Shaping a helical minibinder for a DUF5069 domain

One phenylalanine stands out at this site, because side chains from two different helices of the starting binder close around it. It belongs to our target, a DUF5069 domain-containing protein from Verrucomicrobiota, and the binder is a 77-residue miniprotein. Every structure and every effect on binding we discuss is computed, not measured.

Here is the target, which may be one domain of the full protein: MFDAKDSAFLAGSGCTTQELFDFVDDCLGYGDFDFETVLEVTAIRREYFLNVMHGKPSGRVVQMSELPAKSAMVDGIAWLPRLIAKARIKLRGEMNPDLMYGCAGDRPFLREHGMTLPQFLQLVRDKGDDNRAIVEAVKKAAVRN

And here is the starting binder: SEFERLRAARREAVAEVRRYLEENPDASVEEANREFRRIFRRHAAEVLRNASPAVRRRYEEDVELMILLVALARALR

Computed backbone of the complex, before any changes:
């Protein structure tokens, strides 16, 4: 259990102790425990919380039915619409406990397209609601891969 | 940029922390946390010499988050 100091630190970064616990637990479950990835993803989320959300939590948790289907496509690229939605949900702190940014589908997709979890999250953070720019950046990264 | 250099230093620090933990499985929590702070400071020393307040704050938060992550990883095993 986290003490009050740890909880206050996380709250000031827009993260709950449960959210961090769940992310670490999921990473360990995949056998790919990479502190660097966890630190980088959390740092991007913290920057978003402080600078875009102005330190104000959204208070919303997204329902699983709100996500694009796994088969949904953009420019013939399956998975990408769902992954963009998940990245936005991660940035806003709206993750459902049954939903993970960096799940078994996300990791091979990003590897195939020459990107890491923190890189893609940063891309989505930088482009905001500009879906076209995100898709073009993914296509460009895949060519270099 | 300052943030890119901090990120590179963090990557190296995390790699060394991982090696430290593998080599020192019996280290107390207090000993390990002291060593994590030393490792992070050593790798970030050059970046921090003229760091902006924002970069310095990010560094401090990275150290505290690493300490929390190690504690969680131990508890979940």

That phenylalanine is the target's Phe35. It borders a hydrophobic surface that includes Phe9, Leu20, Phe21, Val24 and Leu39, with the charged Glu36, Glu40 and Arg46 along the edge. The binder lays the leucines of its third helix across this surface, while its first helix offers arginines to the glutamates. Substitutions are always in the binder, and we compare each mutant with the parent, meaning the best design so far.

We begin with Arg11Ser, Glu61Asp and Leu76Ile, which together seem not to matter for predicted binding. Ser11 replaces a salt bridge to the target's Glu36 with a hydrogen bond. Asp61 keeps the salt bridge to the target's Arg46, and Ile76 covers the same patch as the leucine did. Each position holds on to its partners, which may explain the tie. We keep the starting design.

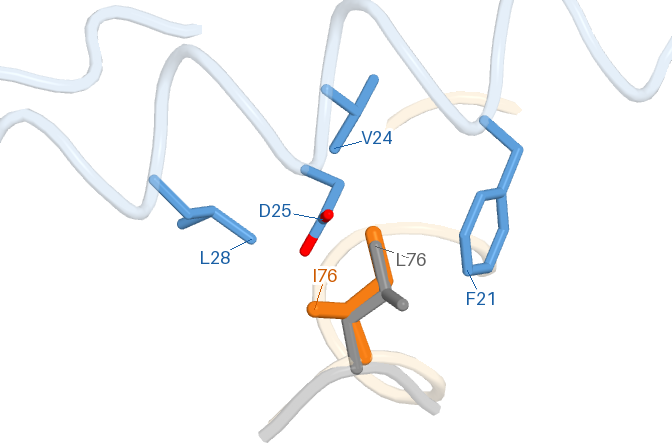
Leu76Ile beside the target's Phe21, Val24, Asp25 and Leu28, with the old side chain gray, the new one orange and the target's residues blue. These views use one predicted model apiece and draw its polar contacts as dashes; the text goes by what most predictions agree on, which may be fewer bonds.

With Arg10Asn, the mutant's predicted affinity is about the same as the parent's. The arginine lies against the target's Leu39 and pairs with Glu40, whereas the shorter asparagine makes no lasting contact. That salt bridge appears dispensable, perhaps because water competes well for charges at the edge of an interface. The parent stays.

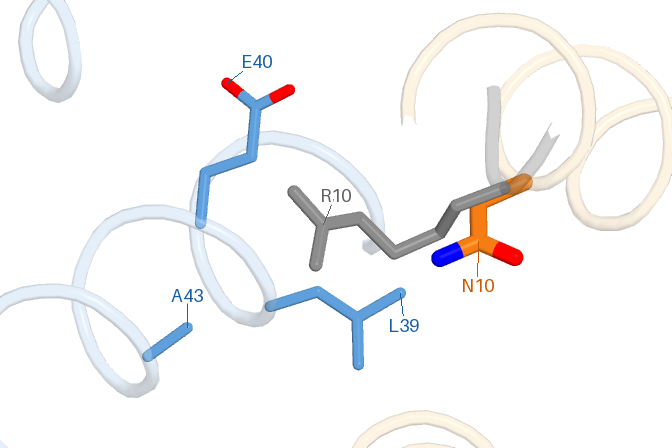
Arg10Asn with the target's Leu39, Glu40 and Ala43.

Given Glu61His, predicted binding rises. The histidine gives up the salt bridge to the target's Arg46, but still rests against that residue and Phe9, and it adds a hydrogen bond to Ser13. A ring that can both pack and hydrogen-bond plausibly suits this partly polar corner. Elsewhere, the binder's Arg7 pairs with the target's Glu40, and its Arg18 reaches Phe35. This mutant becomes the parent.

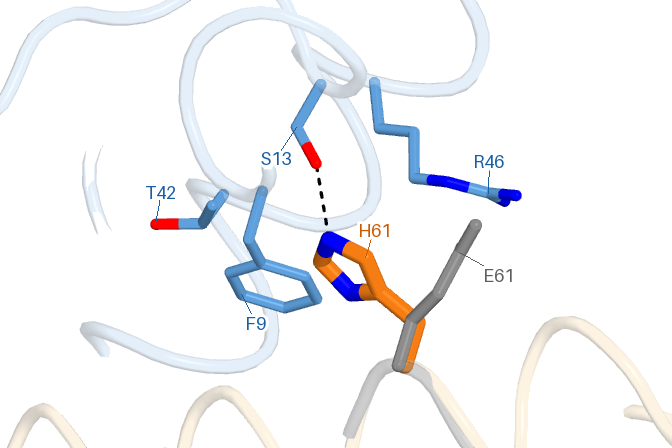
Glu61His with the target's Phe9, Ser13, Thr42 and Arg46.

Asp62Thr seems to hurt binding in the prediction. In this parent the aspartate only grazes the target's Leu39, and threonine sits more firmly against it. A close approach between the binder's Arg57 and the target's Arg46, both positive, also disappears. Both changes look favorable, so the contacts do not explain the loss. Asp62 stays.

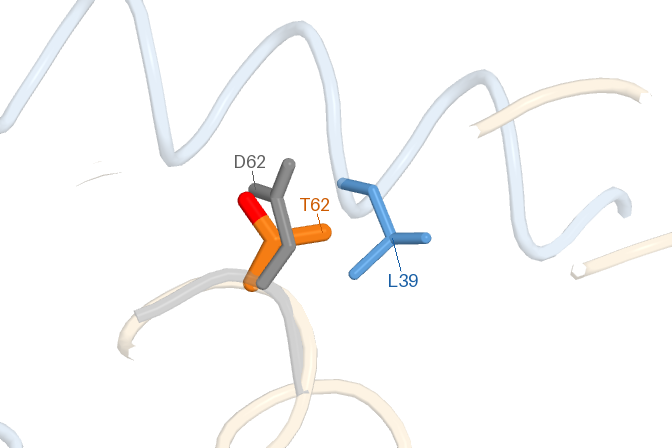
Asp62Thr next to the target's Leu39.

The Glu64Val mutant has roughly the parent's computed affinity. Either side chain leans on the target's Phe9, so removing the charge and adding a hydrophobic branch brings no new partner. We keep the glutamate.

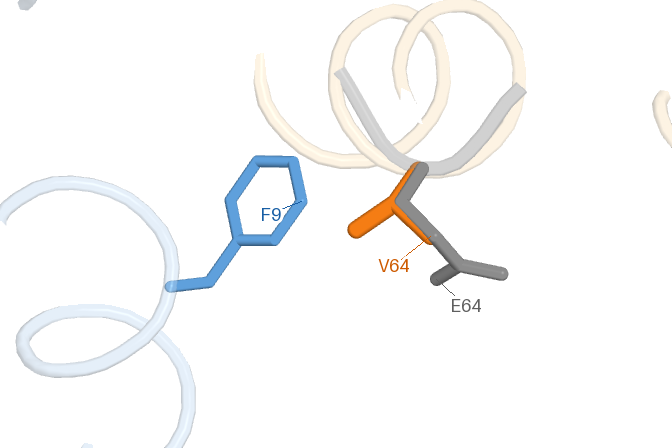
Glu64Val next to the target's Phe9.

Predicted binding drops with His61Asp. An acid here restores the salt bridge to the target's Arg46 but loses Ser13, and the binder's Arg10 also lets go of the target's Glu36. As with the original glutamate, pairing charges with Arg46 appears to be worth less than what histidine offers. His61 stays.

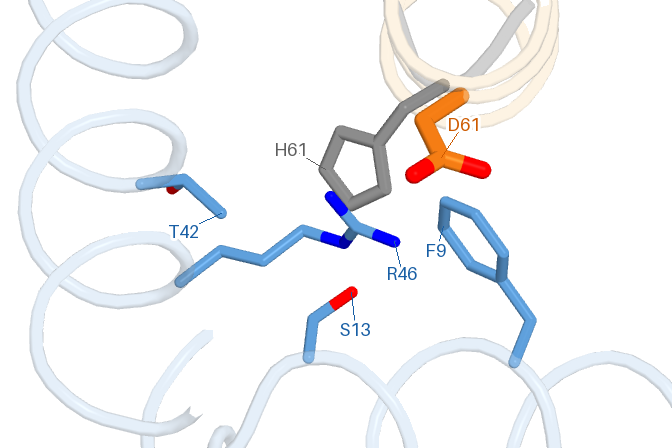
His61Asp with the target's Phe9, Ser13, Thr42 and Arg46.

Leu65Phe appears to weaken modelled binding. The leucine sits among the target's Phe9, Leu39 and Thr42, and the phenyl ring keeps those neighbors while extending to Leu10 and Leu20. Meanwhile, the binder's Leu69 loses its own contact with Leu20. The larger ring may be crowding a space that is already well filled, so we retain leucine.

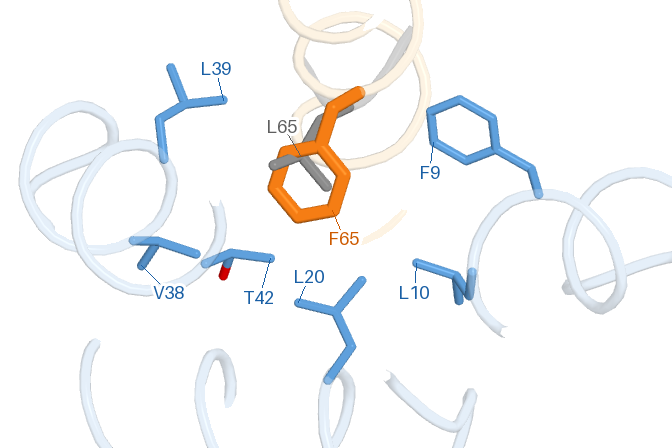
Leu65Phe among the target's Phe9, Leu10, Leu20, Val38, Leu39 and Thr42.

Combining His61Tyr, Leu72Ile and Leu76Tyr gives a lower predicted affinity than the parent's. Tyr61 loses the hydrogen bond to the target's Ser13. Ile72 keeps most of the leucine's neighbors but no longer reaches the target's Met1, and Tyr76 trades packing on Val24 for a hydrogen bond to Asp25. Any of these could contribute, and none goes forward.

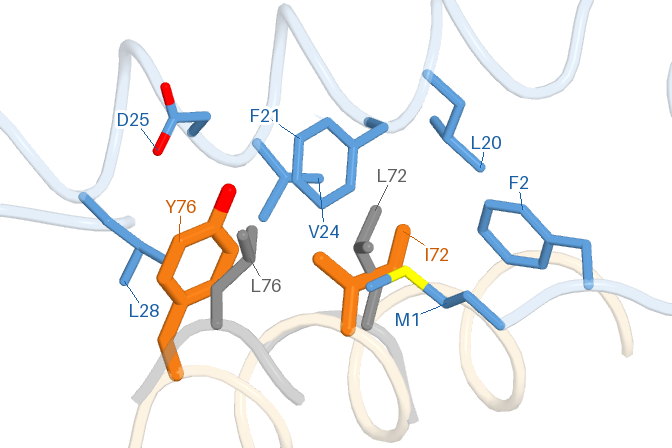
Leu72Ile and Leu76Tyr with the target's Met1, Phe2, Leu20, Phe21, Val24, Asp25 and Leu28.

With Val14Ile, computed binding stays about level. Valine already touches the target's Phe35, and the extra carbon of isoleucine extends the contact to Glu36. Brushing a charged neighbor probably adds little hydrophobic burial. The parent is unchanged.

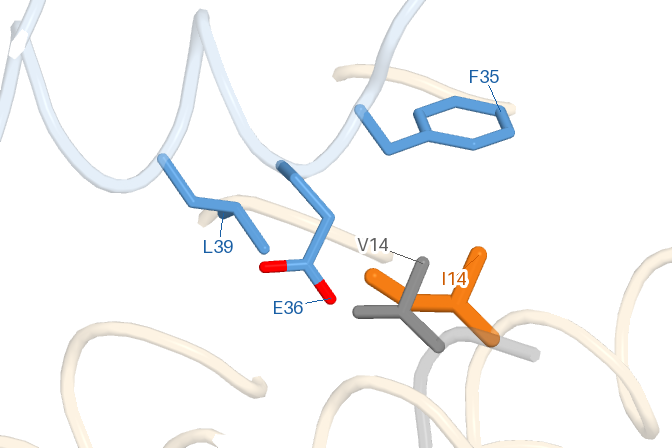
Val14Ile with the target's Phe35, Glu36 and Leu39.

Arg10Gln, Arg18Glu and Ala73Val together seem to help predicted binding. Gln10 gives up salt bridges to the target's Glu36 and Glu40, while the binder's Arg11 picks up Glu36. Glu18 lies against the target's Phe35, as the arginine did. Val73 settles on the target's Phe33 and Phe35, where alanine made only glancing contacts nearby. Filling that aromatic corner is an attractive explanation, but we cannot separate the substitutions. All three enter the new parent.

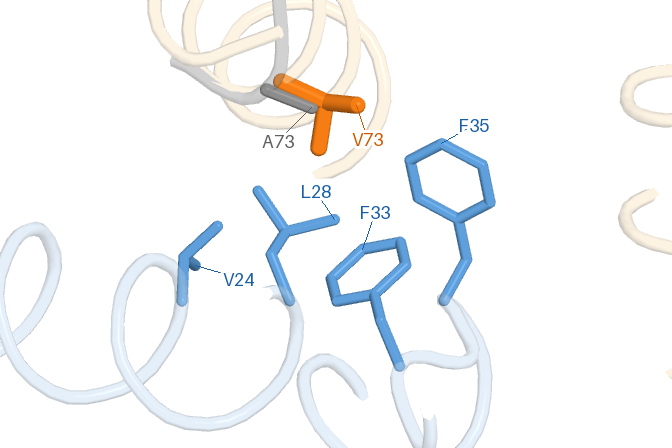
Ala73Val with the target's Val24, Leu28, Phe33 and Phe35.

For His61Leu, the modelled affinity is lower than the parent's. Leucine still contacts the target's Phe9 and Arg46, but it has no polar group to offer Ser13. Farther along the helix, the binder's Leu68 and Leu72 lose the target's Leu20 and Phe2, respectively. Glutamate, aspartate, tyrosine and leucine all lack the Ser13 hydrogen bond, which suggests that it is part of histidine's advantage. We keep His61.

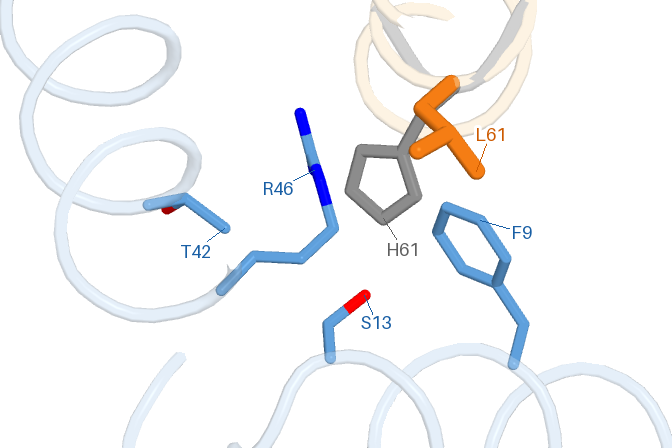
His61Leu with the target's Phe9, Ser13, Thr42 and Arg46.

Given Arg58Met, Asp62Tyr and Leu65Phe, predicted binding falls sharply. In the parent, these positions face the target's Ala43, Leu39 and the pocket between Phe9 and Thr42. The mutant cannot be placed reliably on the target, so we have no new contacts to interpret. Phe65 was already unfavorable alone, and a second large ring one turn away may worsen the crowding. We discard the set.

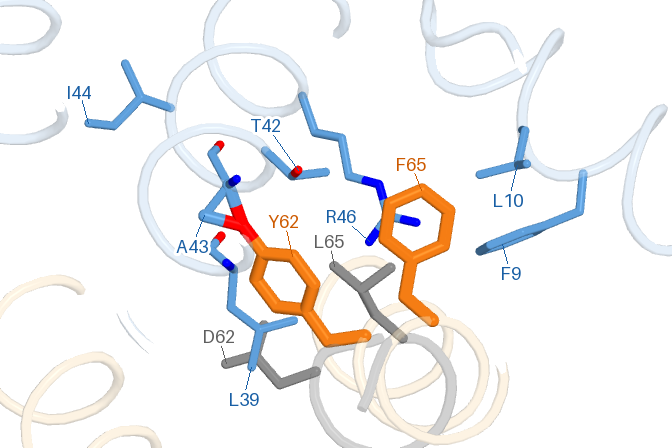
Leu65Phe and Asp62Tyr with target residues including Phe9, Leu10, Leu39, Thr42, Ala43 and Arg46.

Leu69Asp, Val70Ala and Arg77Lys together seem to hurt computed binding badly. Leu69 lies among the target's Leu20, Phe35, Val38 and Leu39, and aspartate retains only Phe35 and Val38. Ala70 largely withdraws from Phe35, while position 77 is marginal with either side chain. Burying a carboxylate among hydrophobic residues is costly, so Asp69 is the likeliest cause, although it is not tested alone. The parent stands.

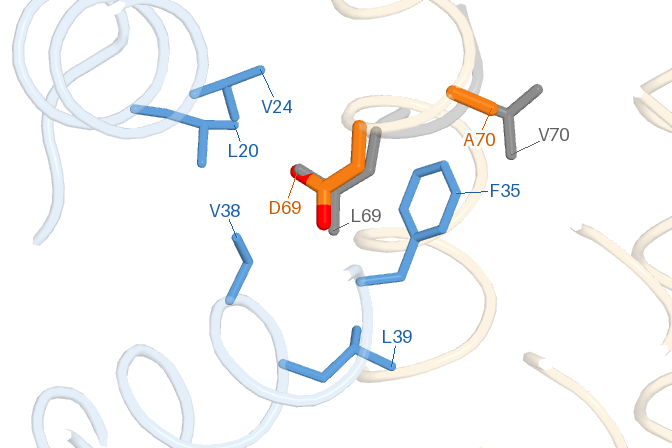
Leu69Asp and Val70Ala with the target's Leu20, Val24, Phe35, Val38 and Leu39.

The Glu18Asp mutant's predicted affinity is lower than the parent's. The charge is the same, but aspartate is one methylene shorter and scarcely reaches the target's Phe35. Both arginine and glutamate pack on that ring from here, so length appears to matter at this position. Glu18 stays.

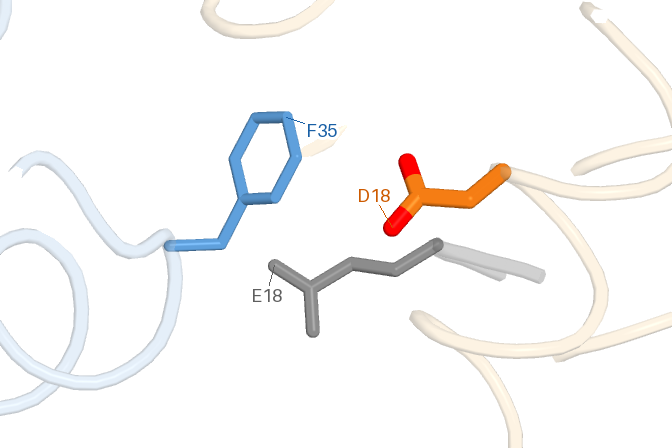
Glu18Asp next to the target's Phe35.

Modelled binding holds about steady with Glu64Met. Methionine rests on the target's Phe9 just as glutamate and valine do, and the binder's Leu68 slips off the target's Leu20 without evident cost. Position 64 looks tolerant of quite different chemistry, and we leave it as it is.

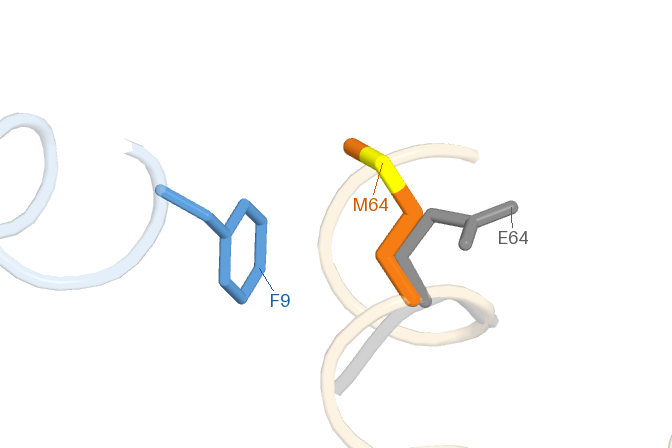
Glu64Met next to the target's Phe9.

Arg74Lys seems to help predicted binding a great deal. Neither side chain makes a persistent contact with the target, and the charge is unchanged. The differences lie elsewhere: the binder's Arg7, Asp62 and Leu65 gain packing on the target's Glu40, Leu39 and Leu20, respectively, while its Leu69 loses Leu39. The binder may be seated a little differently, but these contacts do not account for so large a gain. This mutant becomes the parent.

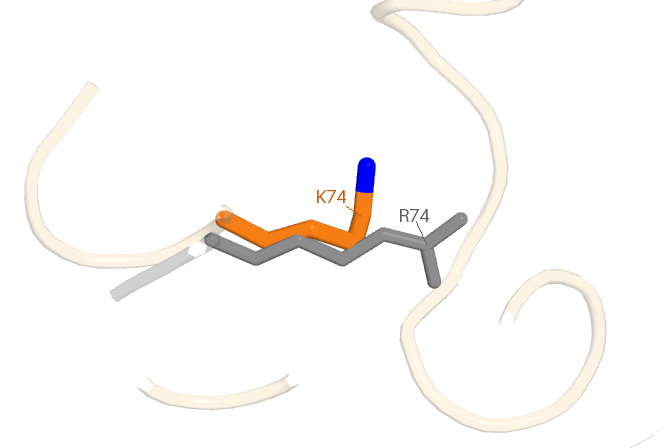
Arg74Lys, with no target residue close enough to be drawn.

With Leu21Trp, the computed affinity is far below the parent's. Leucine touches the target's Phe35, but tryptophan finds no stable contact. The binder's Arg7 and Arg11 also lose their packing on the target's Glu40 and Glu36, and its Leu65 loses Val38. We can infer that the bulky indole disturbs how the first helix lies against the target. Leu21 stays.

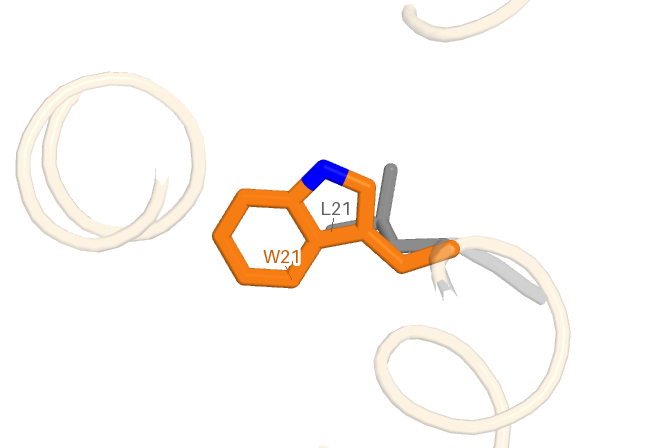
Leu21Trp, with the old binder laid onto the new pose and no target residue close enough to be drawn.

Given Leu65Ile, Val73Leu and Arg77Met, predicted binding drops steeply. Ile65 keeps the target's Phe9 and Leu39 but loses Leu20, Val38 and Thr42. Leu73 spreads onto the target's Val24 and Leu28, Met77 leaves Leu28, and the binder's Leu21 comes off Phe35. Isoleucine branches closer to the backbone and may fill the central pocket poorly, or the larger Leu73 may prop the binder away. We cannot tell which, and we keep the parent.

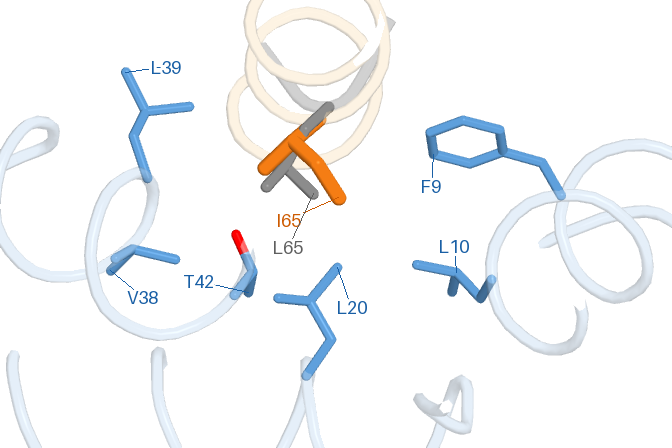
Leu65Ile with the target's Phe9, Leu10, Leu20, Val38, Leu39 and Thr42.

The best design overall is therefore the Arg74Lys mutant, which also carries Arg10Gln, Arg18Glu, Glu61His and Ala73Val. Its interface is modelled with confidence, and it is predicted to bind far better than the starting design.

Here is its sequence: SEFERLRAAQREAVAEVERYLEENPDASVEEANREFRRIFRRHAAEVLRNASPAVRRRYEHDVELMILLVALVKALR

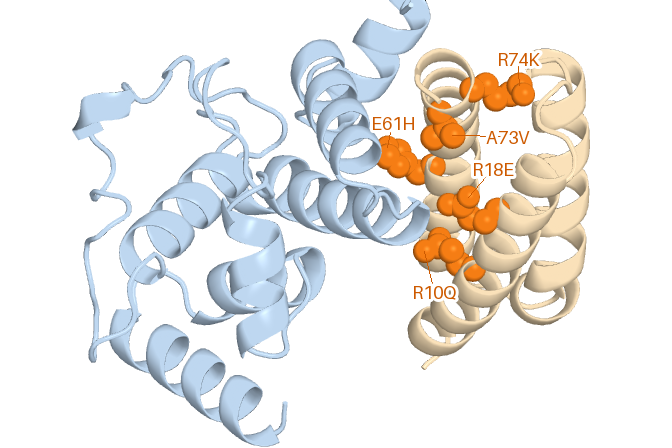
The whole final complex, with the target pale blue, the binder pale orange and the side chains that differ from the start shown as orange spheres.

So what does this target want? The predictions favor a hydrophobic stripe on the binder's third helix, made of Leu65, Leu68, Leu69, Leu72 and Leu76. The evidence is most direct at position 65, where every mutant that replaces leucine fares worse. They also favor enclosing the target's Phe35 with moderately sized side chains: Val14, Leu21, Met66, Val70 and Val73, plus a residue at 18 long enough to reach the ring.

At the edge, the predictions favor histidine at 61, where it can hydrogen-bond to the target's Ser13, and aspartate over threonine at 62. Lysine is preferred to arginine at 74, for reasons the contacts leave open. Position 64 is permissive, and the salt bridges from positions 10 and 11 appear optional. The changes to avoid are large aromatic rings at 21 or 65, a shortened side chain at 18 and, most likely, a charge buried at 69.